Scientist: How does an antibody grip a surface where exposed hydrophobic side chains lie among charged groups and bare backbone? It must cover the former while finding polar partners for the latter. Our target is the bacterial molybdopterin synthase sulfur carrier subunit.

Target sequence: MRVIVEMYGPLQRYNKDGQRRAELDIEEDVTVRDLLVKLGMDMDEPWNAGLNGTLADPSDKLSEGSLLVVFPPMAGG

Starting antibody Fv: VH: QVQLVQSGGGVVQPRRSLRLSCAASGFTFSDYDMHWVRQAPGKGLEWVAVISGKGNKTYYADSVKGRFTVSRDNSKNTLYLQMNSLRAEDTSVYYCARNDVYYDPDTPSNYYFATWGQGTLVTVSS VL: QPVLTQPPSASGSPGQRVTISCSGSSSNGEEFDVNWYQQLPGTAPKLLIYSNNKRPSGVPDRFSGSKSGTSASLAISGLQSEDEAVYYCAAAEIDFPFTQVFGGGTKLTVL

This is the structural model for those sequences.
Amino acid sequence: MRVIVEMYGPLQRYNKDGQRRAELDIEEDVTVRDLLVKLGMDMDEPWNAGLNGTLADPSDKLSEGSLLVVFPPMAGG
Amino acid sequence: QVQLVQSGGGVVQPRRSLRLSCAASGFTFSDYDMHWVRQAPGKGLEWVAVISGKGNKTYYADSVKGRFTVSRDNSKNTLYLQMNSLRAEDTSVYYCARNDVYYDPDTPSNYYFATWGQGTLVTVSS
Amino acid sequence: QPVLTQPPSASGSPGQRVTISCSGSSSNGEEFDVNWYQQLPGTAPKLLIYSNNKRPSGVPDRFSGSKSGTSASLAISGLQSEDEAVYYCAAAEIDFPFTQVFGGGTKLTVL
Repeated sequence: MRVIVEMYGPLQRYNKDGQRRAELDIEEDVTVRDLLVKLGMDMDEPWNAGLNGTLADPSDKLSEGSLLVVFPPMAGG
Repeated sequence: QVQLVQSGGGVVQPRRSLRLSCAASGFTFSDYDMHWVRQAPGKGLEWVAVISGKGNKTYYADSVKGRFTVSRDNSKNTLYLQMNSLRAEDTSVYYCARNDVYYDPDTPSNYYFATWGQGTLVTVSS
Repeated sequence: QPVLTQPPSASGSPGQRVTISCSGSSSNGEEFDVNWYQQLPGTAPKLLIYSNNKRPSGVPDRFSGSKSGTSASLAISGLQSEDEAVYYCAAAEIDFPFTQVFGGGTKLTVL
């Protein structure tokens, strides 16, 4: 299935060719976490995700045509 | 059609609490992240908070973190802002807004607020 | 960190064209799309332009947006007295696409 992955901040380095935005062809029944691990992210590195315009959980499943947006934690204060 | 109707504002003393409500209609509420944005009298817009469609993820501006709590009840199509330990600088019109996204194969995604509530004035004065 | 700078005021006569600028600071200004909101006195903001140059349904085509480098512009042609409002540009915070940073607003006066 085809998905679009956008990565922000230092997390961009994990995307295909280090691009902000990449289109990937992936197997079915893949979660957000599964894809990020396959891209080389250590799950100890902090991250947030949005899936199809909404904030997402690591266990949410990707589908054909999904937009996955991955970004670092907001500066806390 | 798509509508956000707000309630719960008023005049309150410093260090007191107030809860704002934002009732949604005309769309599937649980599919959308929701935001609070405020505007001090005579000033510009300031983003306050976001809550995920499921209600399990929240983020806050530093100015309100630890004092304000955003929540939602998807069975009632209602968004809430619980404001505790209110200060004079919290005096503002508070707006709820629905999160929308645009993207296509050739452009980065972009988020924006196409739907706003009518605003609720909160005045914190002694 | 991201700061969106707008002139505090603008003016024009009925029928004229006015532009309102919005400039981002730092390295990330060119990476984010700009949205524009109109706020009539005593009312909620209304989305006018999203993603630099796109108009939602119901917004007249005399409102247009553009972006070049780190600078964005809202153009209003055929200026009408009802266009007198405050106009805000907005963009996502650097690296946090689910938030919005607003410019200081431009008060447009129709003379």

Colleague: Every structure and change in binding here is computed, not measured. Numbering runs sequentially along VH, VL and the target, without an antibody numbering scheme.

Scientist: In CDR-H3, VH Asp104 and Pro105 hydrogen-bond to target Arg21 through their backbones. What does VH Asp104→Asn + Pro105→Leu do?

Colleague: Predicted binding hardly changes, so the starting design remains the current lead. Both bonds persist, plausibly because they need no particular side chain. Leu105 adds contact with target Ile4 and Glu23, without a net benefit.

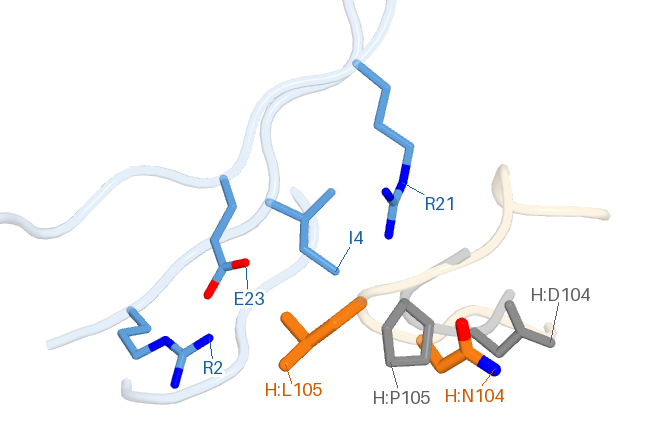
VH Asp104→Asn + Pro105→Leu, with old side chains gray, new ones orange, and target Arg2, Ile4, Arg21 and Glu23 blue. Dashes in these pictures mark polar contacts in a single prediction; the discussion ignores those that don't recur across predictions.

Scientist: And VH Asp106→Tyr + VL Glu31→Tyr? The aspartate grazes target Arg21, while the glutamate forms a salt bridge with target Arg20.

Colleague: The prediction is about level, and neither is kept. Tyr106 stays peripheral and Tyr31 loses the bridge, which therefore seems dispensable.

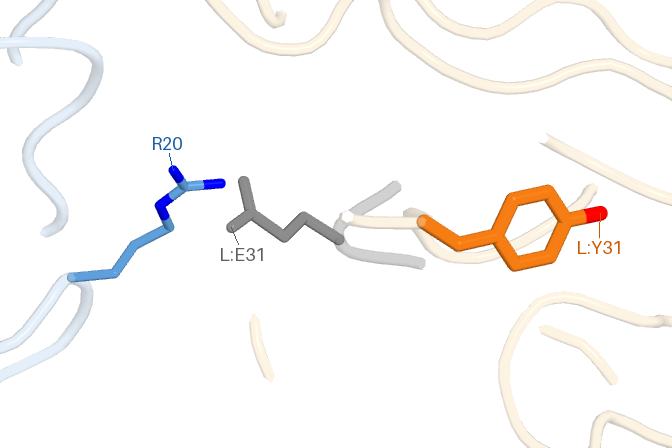
VL Glu31→Tyr beside target Arg20.

Scientist: What about VH Tyr103→Trp + Pro105→Tyr? Tyr103 rests on target Leu67, and Pro105 offers only its backbone bond.

Colleague: This variant is predicted to improve binding and becomes the current lead. Trp103 covers target Asn52 as well as Leu67, while Tyr105 keeps the bond and lies across target Arg2, Ile4 and Glu23. Broader rings probably bury more surface, though their contributions cannot be separated.

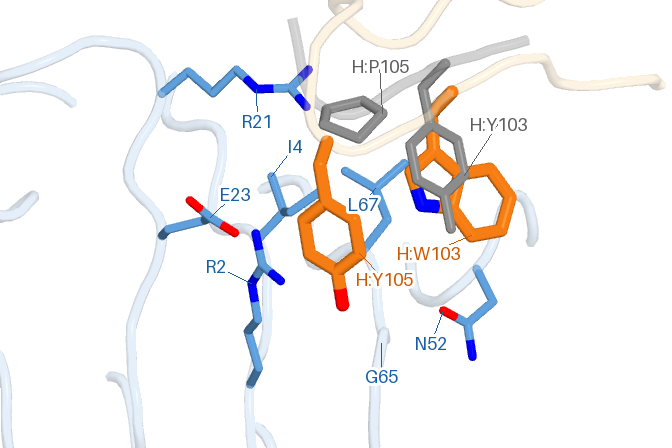
VH Tyr103→Trp + Pro105→Tyr with target Arg2, Ile4, Glu23, Asn52 and Leu67.

Scientist: VH Asn99 bonds to the backbone of target Gly53, and VL Phe98 touches target Gly50, Gly53, Thr54, Leu55 and Phe71. How does VH Asn99→Ser + VL Phe98→Val fare?

Colleague: It comes out ahead in the prediction, and both replacements carry forward. Ser99 has no stable contact, Val98 retains only target Leu55 and Phe71, and target Arg20 switches its salt bridge from VL Glu31 to Glu30. These sparser contacts do not explain the gain.

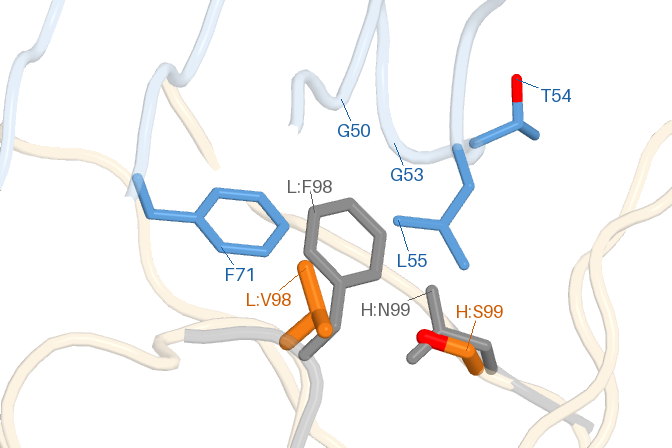
VH Asn99→Ser + VL Phe98→Val with target Gly53, Thr54, Leu55 and Phe71.

Scientist: Consider VH Asp33→Asn + VL Phe96→Tyr. Asp33 sits against target Thr54 and Leu55, bonding to the latter's backbone, and Phe96 meets target Phe71 and Met74.

Colleague: The pair is predicted to impair binding severely and is dropped. No reliable binding arrangement emerges, so contacts cannot tell us whether the lost charge or the added hydroxyl matters.

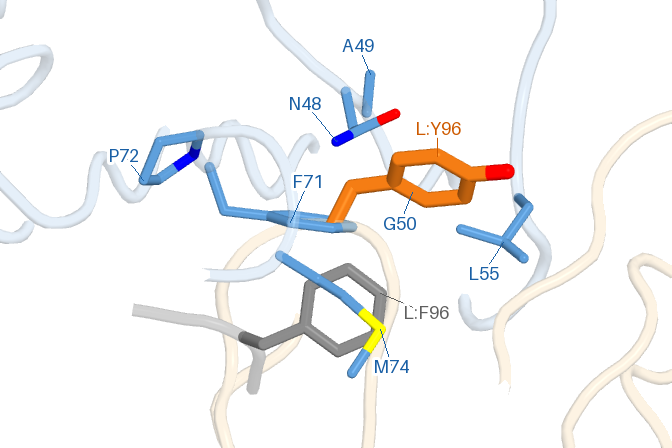
VL Phe96→Tyr, overlaid on the earlier pose, with target Leu55, Phe71 and Met74.

Scientist: What of VH Pro108→Ser + Ser109→Thr? Pro108 skims target Glu6 and Arg21. Ser109 bonds to Glu6 through backbone and side chain, and touches target Leu67.

Colleague: It falls behind in the prediction, so the current lead stands. Those contacts survive, but VH Tyr105 loses its backbone bond to target Arg21. Removing proline's rigidity or adding threonine's branch may disturb the loop.

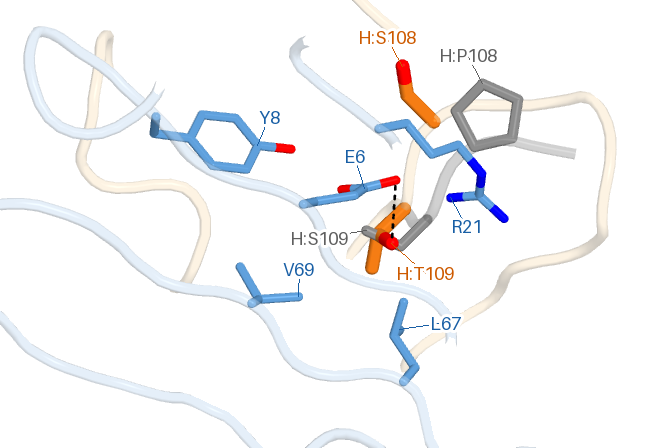
VH Pro108→Ser + Ser109→Thr with target Glu6, Arg21 and Leu67.

Scientist: VH Tyr59 bonds to target Asn48 and lies against it and Leu55, while VH Tyr111 covers target Gly53. What happens with VH Tyr59→Gln + Tyr111→Met?

Colleague: It comes out far behind in the prediction and is discarded. Gln59 touches target Met74 instead, and Met111 makes no lasting contact. Glutamine probably cannot reproduce tyrosine's combination of a flat ring and a distant hydroxyl.

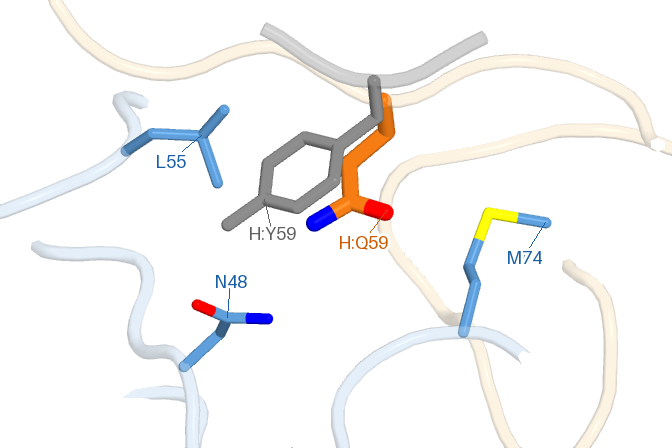
VH Tyr59→Gln with target Asn48, Leu55 and Met74.

Scientist: And VL Glu93→Arg + Gln100→Arg, in CDR-L3? Glu93 only brushes target Met74, and Gln100 has no regular partner on the target.

Colleague: Binding is predicted to improve, making this the current lead. Arg93 settles against Met74, while Arg100 stays unengaged. Elsewhere, VH Trp103 bonds to the backbone of target Gly65, and VH Lys57 and Tyr111 reach target Leu55 and Val69, respectively. Arginine's long chain may help, as may added positive charge facing a target with several acidic groups.

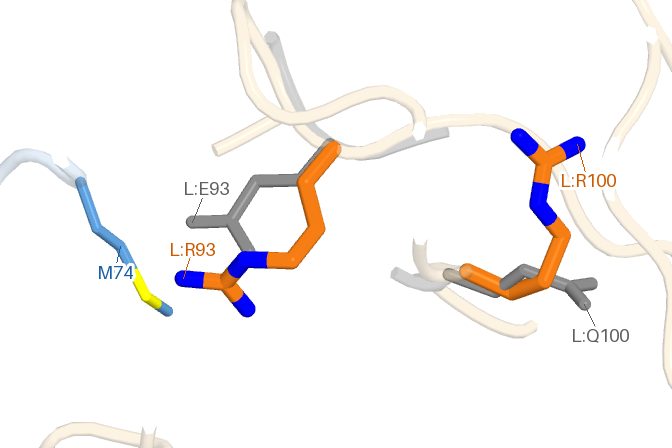
VL Glu93→Arg + Gln100→Arg with target Met74.

Scientist: VH Lys57 touches target Leu55 and forms a salt bridge with target Asp57, and VH Asp104 has its backbone bond. How about VH Lys57→His + Asp104→Trp?

Colleague: That is predicted to impair binding and is not kept. His57 hydrogen-bonds to target Ala56 and Asp57 but forms no salt bridge. Trp104 keeps its bond, yet VH Tyr105 loses target Arg2 and its bond to Arg21. Either disruption could be responsible.

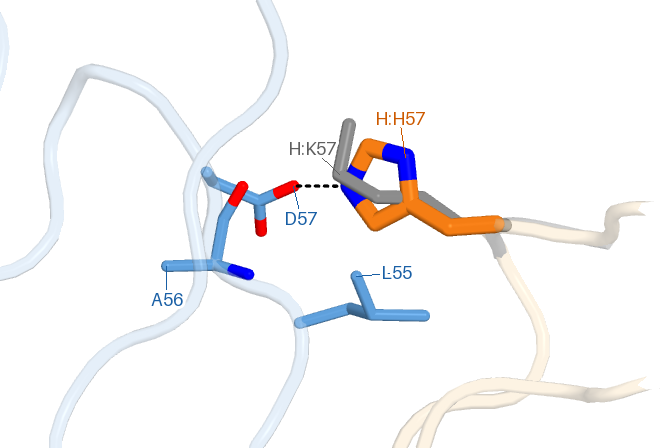
VH Lys57→His with target Leu55, Ala56 and Asp57.

Scientist: Take VH Asp33→Glu + Asp104→Val, where the aspartates bond to target Leu55 and Arg21, respectively.

Colleague: The prediction puts it far behind, leaving the current lead unchanged. The antibody docks differently, with Glu33 bonding to target Asn48 and Val104 disengaged. Position 33 keeps its charge, so the extra length may be a problem, although valine could contribute.

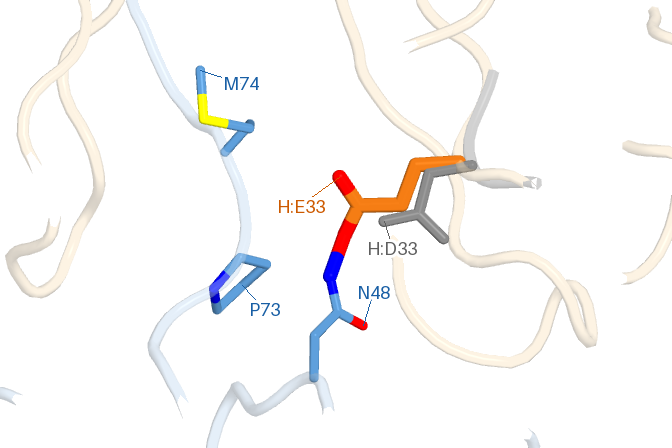
VH Asp33→Glu, with the earlier binder overlaid on the variant's pose, beside target Asn48, Pro73 and Met74.

Scientist: Starting from those same contacts, what does VH Asp33→Asn + Asp104→Thr give?

Colleague: A large predicted impairment, so neither carries forward. Yet Asn33 bonds to target Gly53, Thr54 and Leu55, and Thr104 keeps its backbone bond. VH Trp103 loses its bond to target Gly65, but the contacts hardly explain so large a drop.

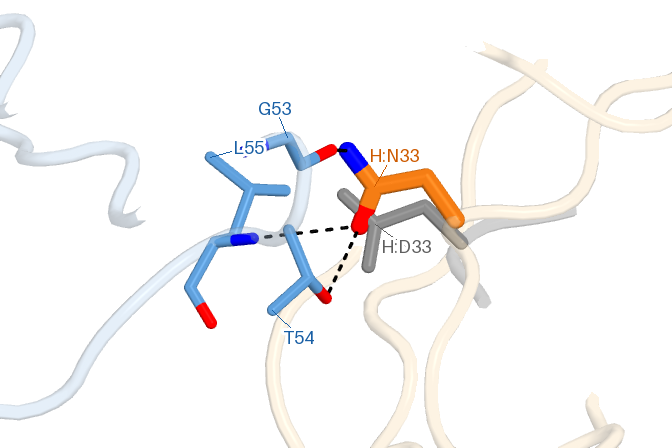
VH Asp33→Asn with target Gly53, Thr54 and Leu55.

Scientist: And VH Asp33→Phe + Trp103→Asn? Asp33 adjoins target Thr54 and Leu55, while Trp103 engages target Asn52, Gly65 and Leu67.

Colleague: This variant lands far behind in the prediction and is set aside. Its placement is too uncertain to assign contacts. Losing a small polar anchor and a broad ring together is a plausible cause.

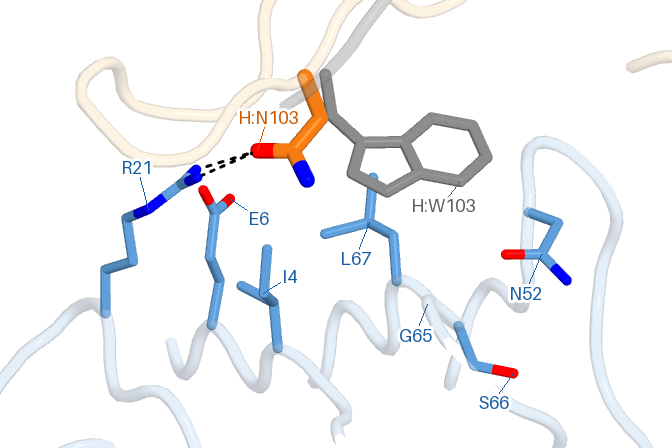
VH Trp103→Asn with target Asn52, Gly65 and Leu67.

Scientist: In CDR-H2, VH Asn56 hydrogen-bonds to target Asp57, and VH Lys57 pairs with its charge. What follows from VH Asn56→His + Lys57→Ser?

Colleague: Predicted binding is sharply impaired, and the current lead stays. There is no trustworthy docking, perhaps because two partners of that carboxylate change at once.

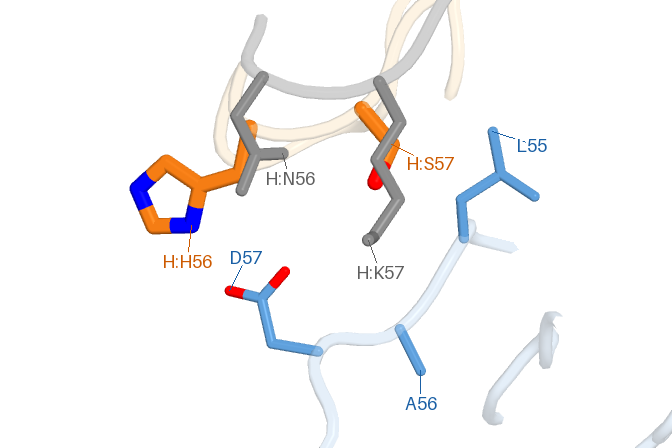
VH Asn56→His + Lys57→Ser with target Leu55, Ala56 and Asp57.

Scientist: How does VH Tyr59→Asp + Ser109→Ala compare? Their hydroxyls currently bond to target Asn48 and Glu6, respectively.

Colleague: It comes out far behind in the prediction and is not adopted. The antibody shifts, leaving Asp59 just grazing target Gly77 and Ala109 target Val69. VL Arg93 also approaches the like-charged target Arg20. The lost hydrogen bonds probably helped align the surfaces.

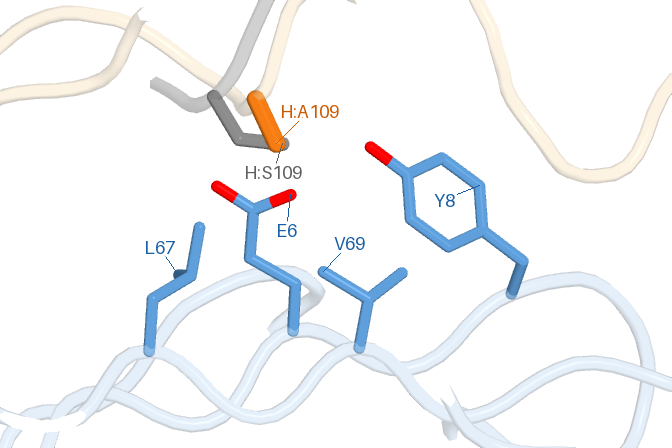
VH Ser109→Ala with target Glu6, Tyr8, Leu67 and Val69.

Scientist: VH Lys54 forms salt bridges with target Asp57 and Asp60, and VL Arg93 rests on target Met74. What about VH Lys54→Tyr + VL Arg93→Tyr?

Colleague: Together they are predicted to impair binding greatly, and both are dropped. No dependable complex emerges. Removing two positive charges, one facing an acidic patch, is a likely reason.

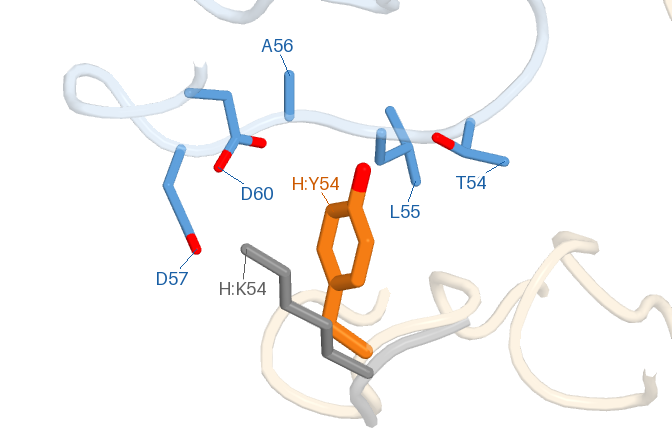
VH Lys54→Tyr, overlaid on the earlier pose, with target Asp57 and Asp60.

Scientist: And VH Ser99→Val + Tyr111→Asp? Ser99 scarcely reaches target Gly53, while Tyr111 lies on it and on target Val69.

Colleague: The prediction is essentially unchanged, so the current lead is retained. Neither new residue holds a target contact, suggesting that Tyr111 is dispensable. That points toward Tyr59 as the costly loss in VH Tyr59→Gln + Tyr111→Met.

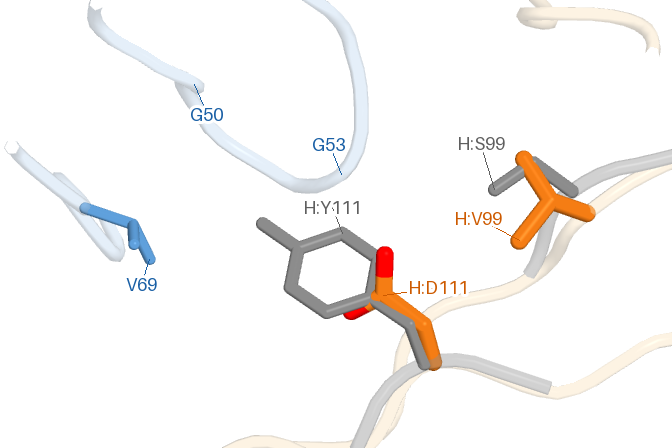
VH Ser99→Val + Tyr111→Asp with target Gly50, Gly53 and Val69.

Scientist: Which design is best overall?

Colleague: The one carrying VH Asn99→Ser + Tyr103→Trp + Pro105→Tyr and VL Glu93→Arg + Phe98→Val + Gln100→Arg. It comes out far ahead of the start in the prediction, with a confidently modelled interface.

Final sequences: VH: QVQLVQSGGGVVQPRRSLRLSCAASGFTFSDYDMHWVRQAPGKGLEWVAVISGKGNKTYYADSVKGRFTVSRDNSKNTLYLQMNSLRAEDTSVYYCARSDVYWDYDTPSNYYFATWGQGTLVTVSS VL: QPVLTQPPSASGSPGQRVTISCSGSSSNGEEFDVNWYQQLPGTAPKLLIYSNNKRPSGVPDRFSGSKSGTSASLAISGLQSEDEAVYYCAAARIDFPVTRVFGGGTKLTVL

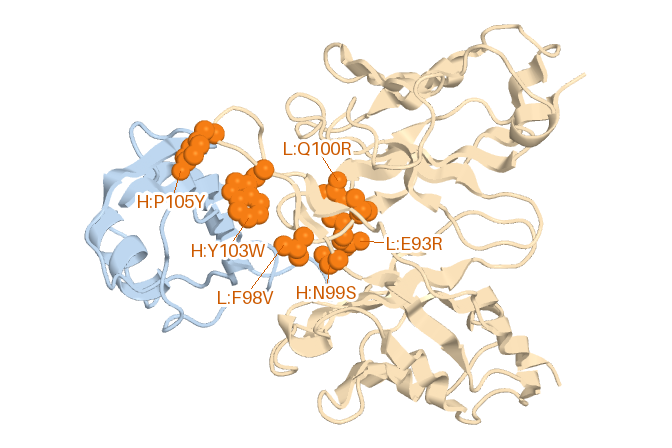
The whole final complex, with the target pale blue, the binder pale orange, and side chains that differ from the start as orange spheres.

Scientist: So what does this target want from a binder?

Colleague: The replacements come in pairs, so individual preferences are inferences. The predictions favor broad aromatics at VH 103 and 105, over target Leu67 and Ile4, in a loop that preserves its bonds to target Arg21 and, through VH Ser109, to target Glu6. Around target Leu55, they favor aspartate at VH 33 and tyrosine at VH 59. The target's acidic Asp57 and Asp60 patch suits VH Lys54, Asn56 and Lys57. Near target Phe71 and Met74, the favored combination includes hydrophobic VL Phe96 and Val98 with the long, positive VL Arg93.

VL 31 and VH 106 and 111 appear more tolerant. The predictions argue against replacing VH Asp33 even conservatively, removing the VH Tyr59 ring, stripping positive charge from CDR-H2, or disturbing the backbone bonds of CDR-H3.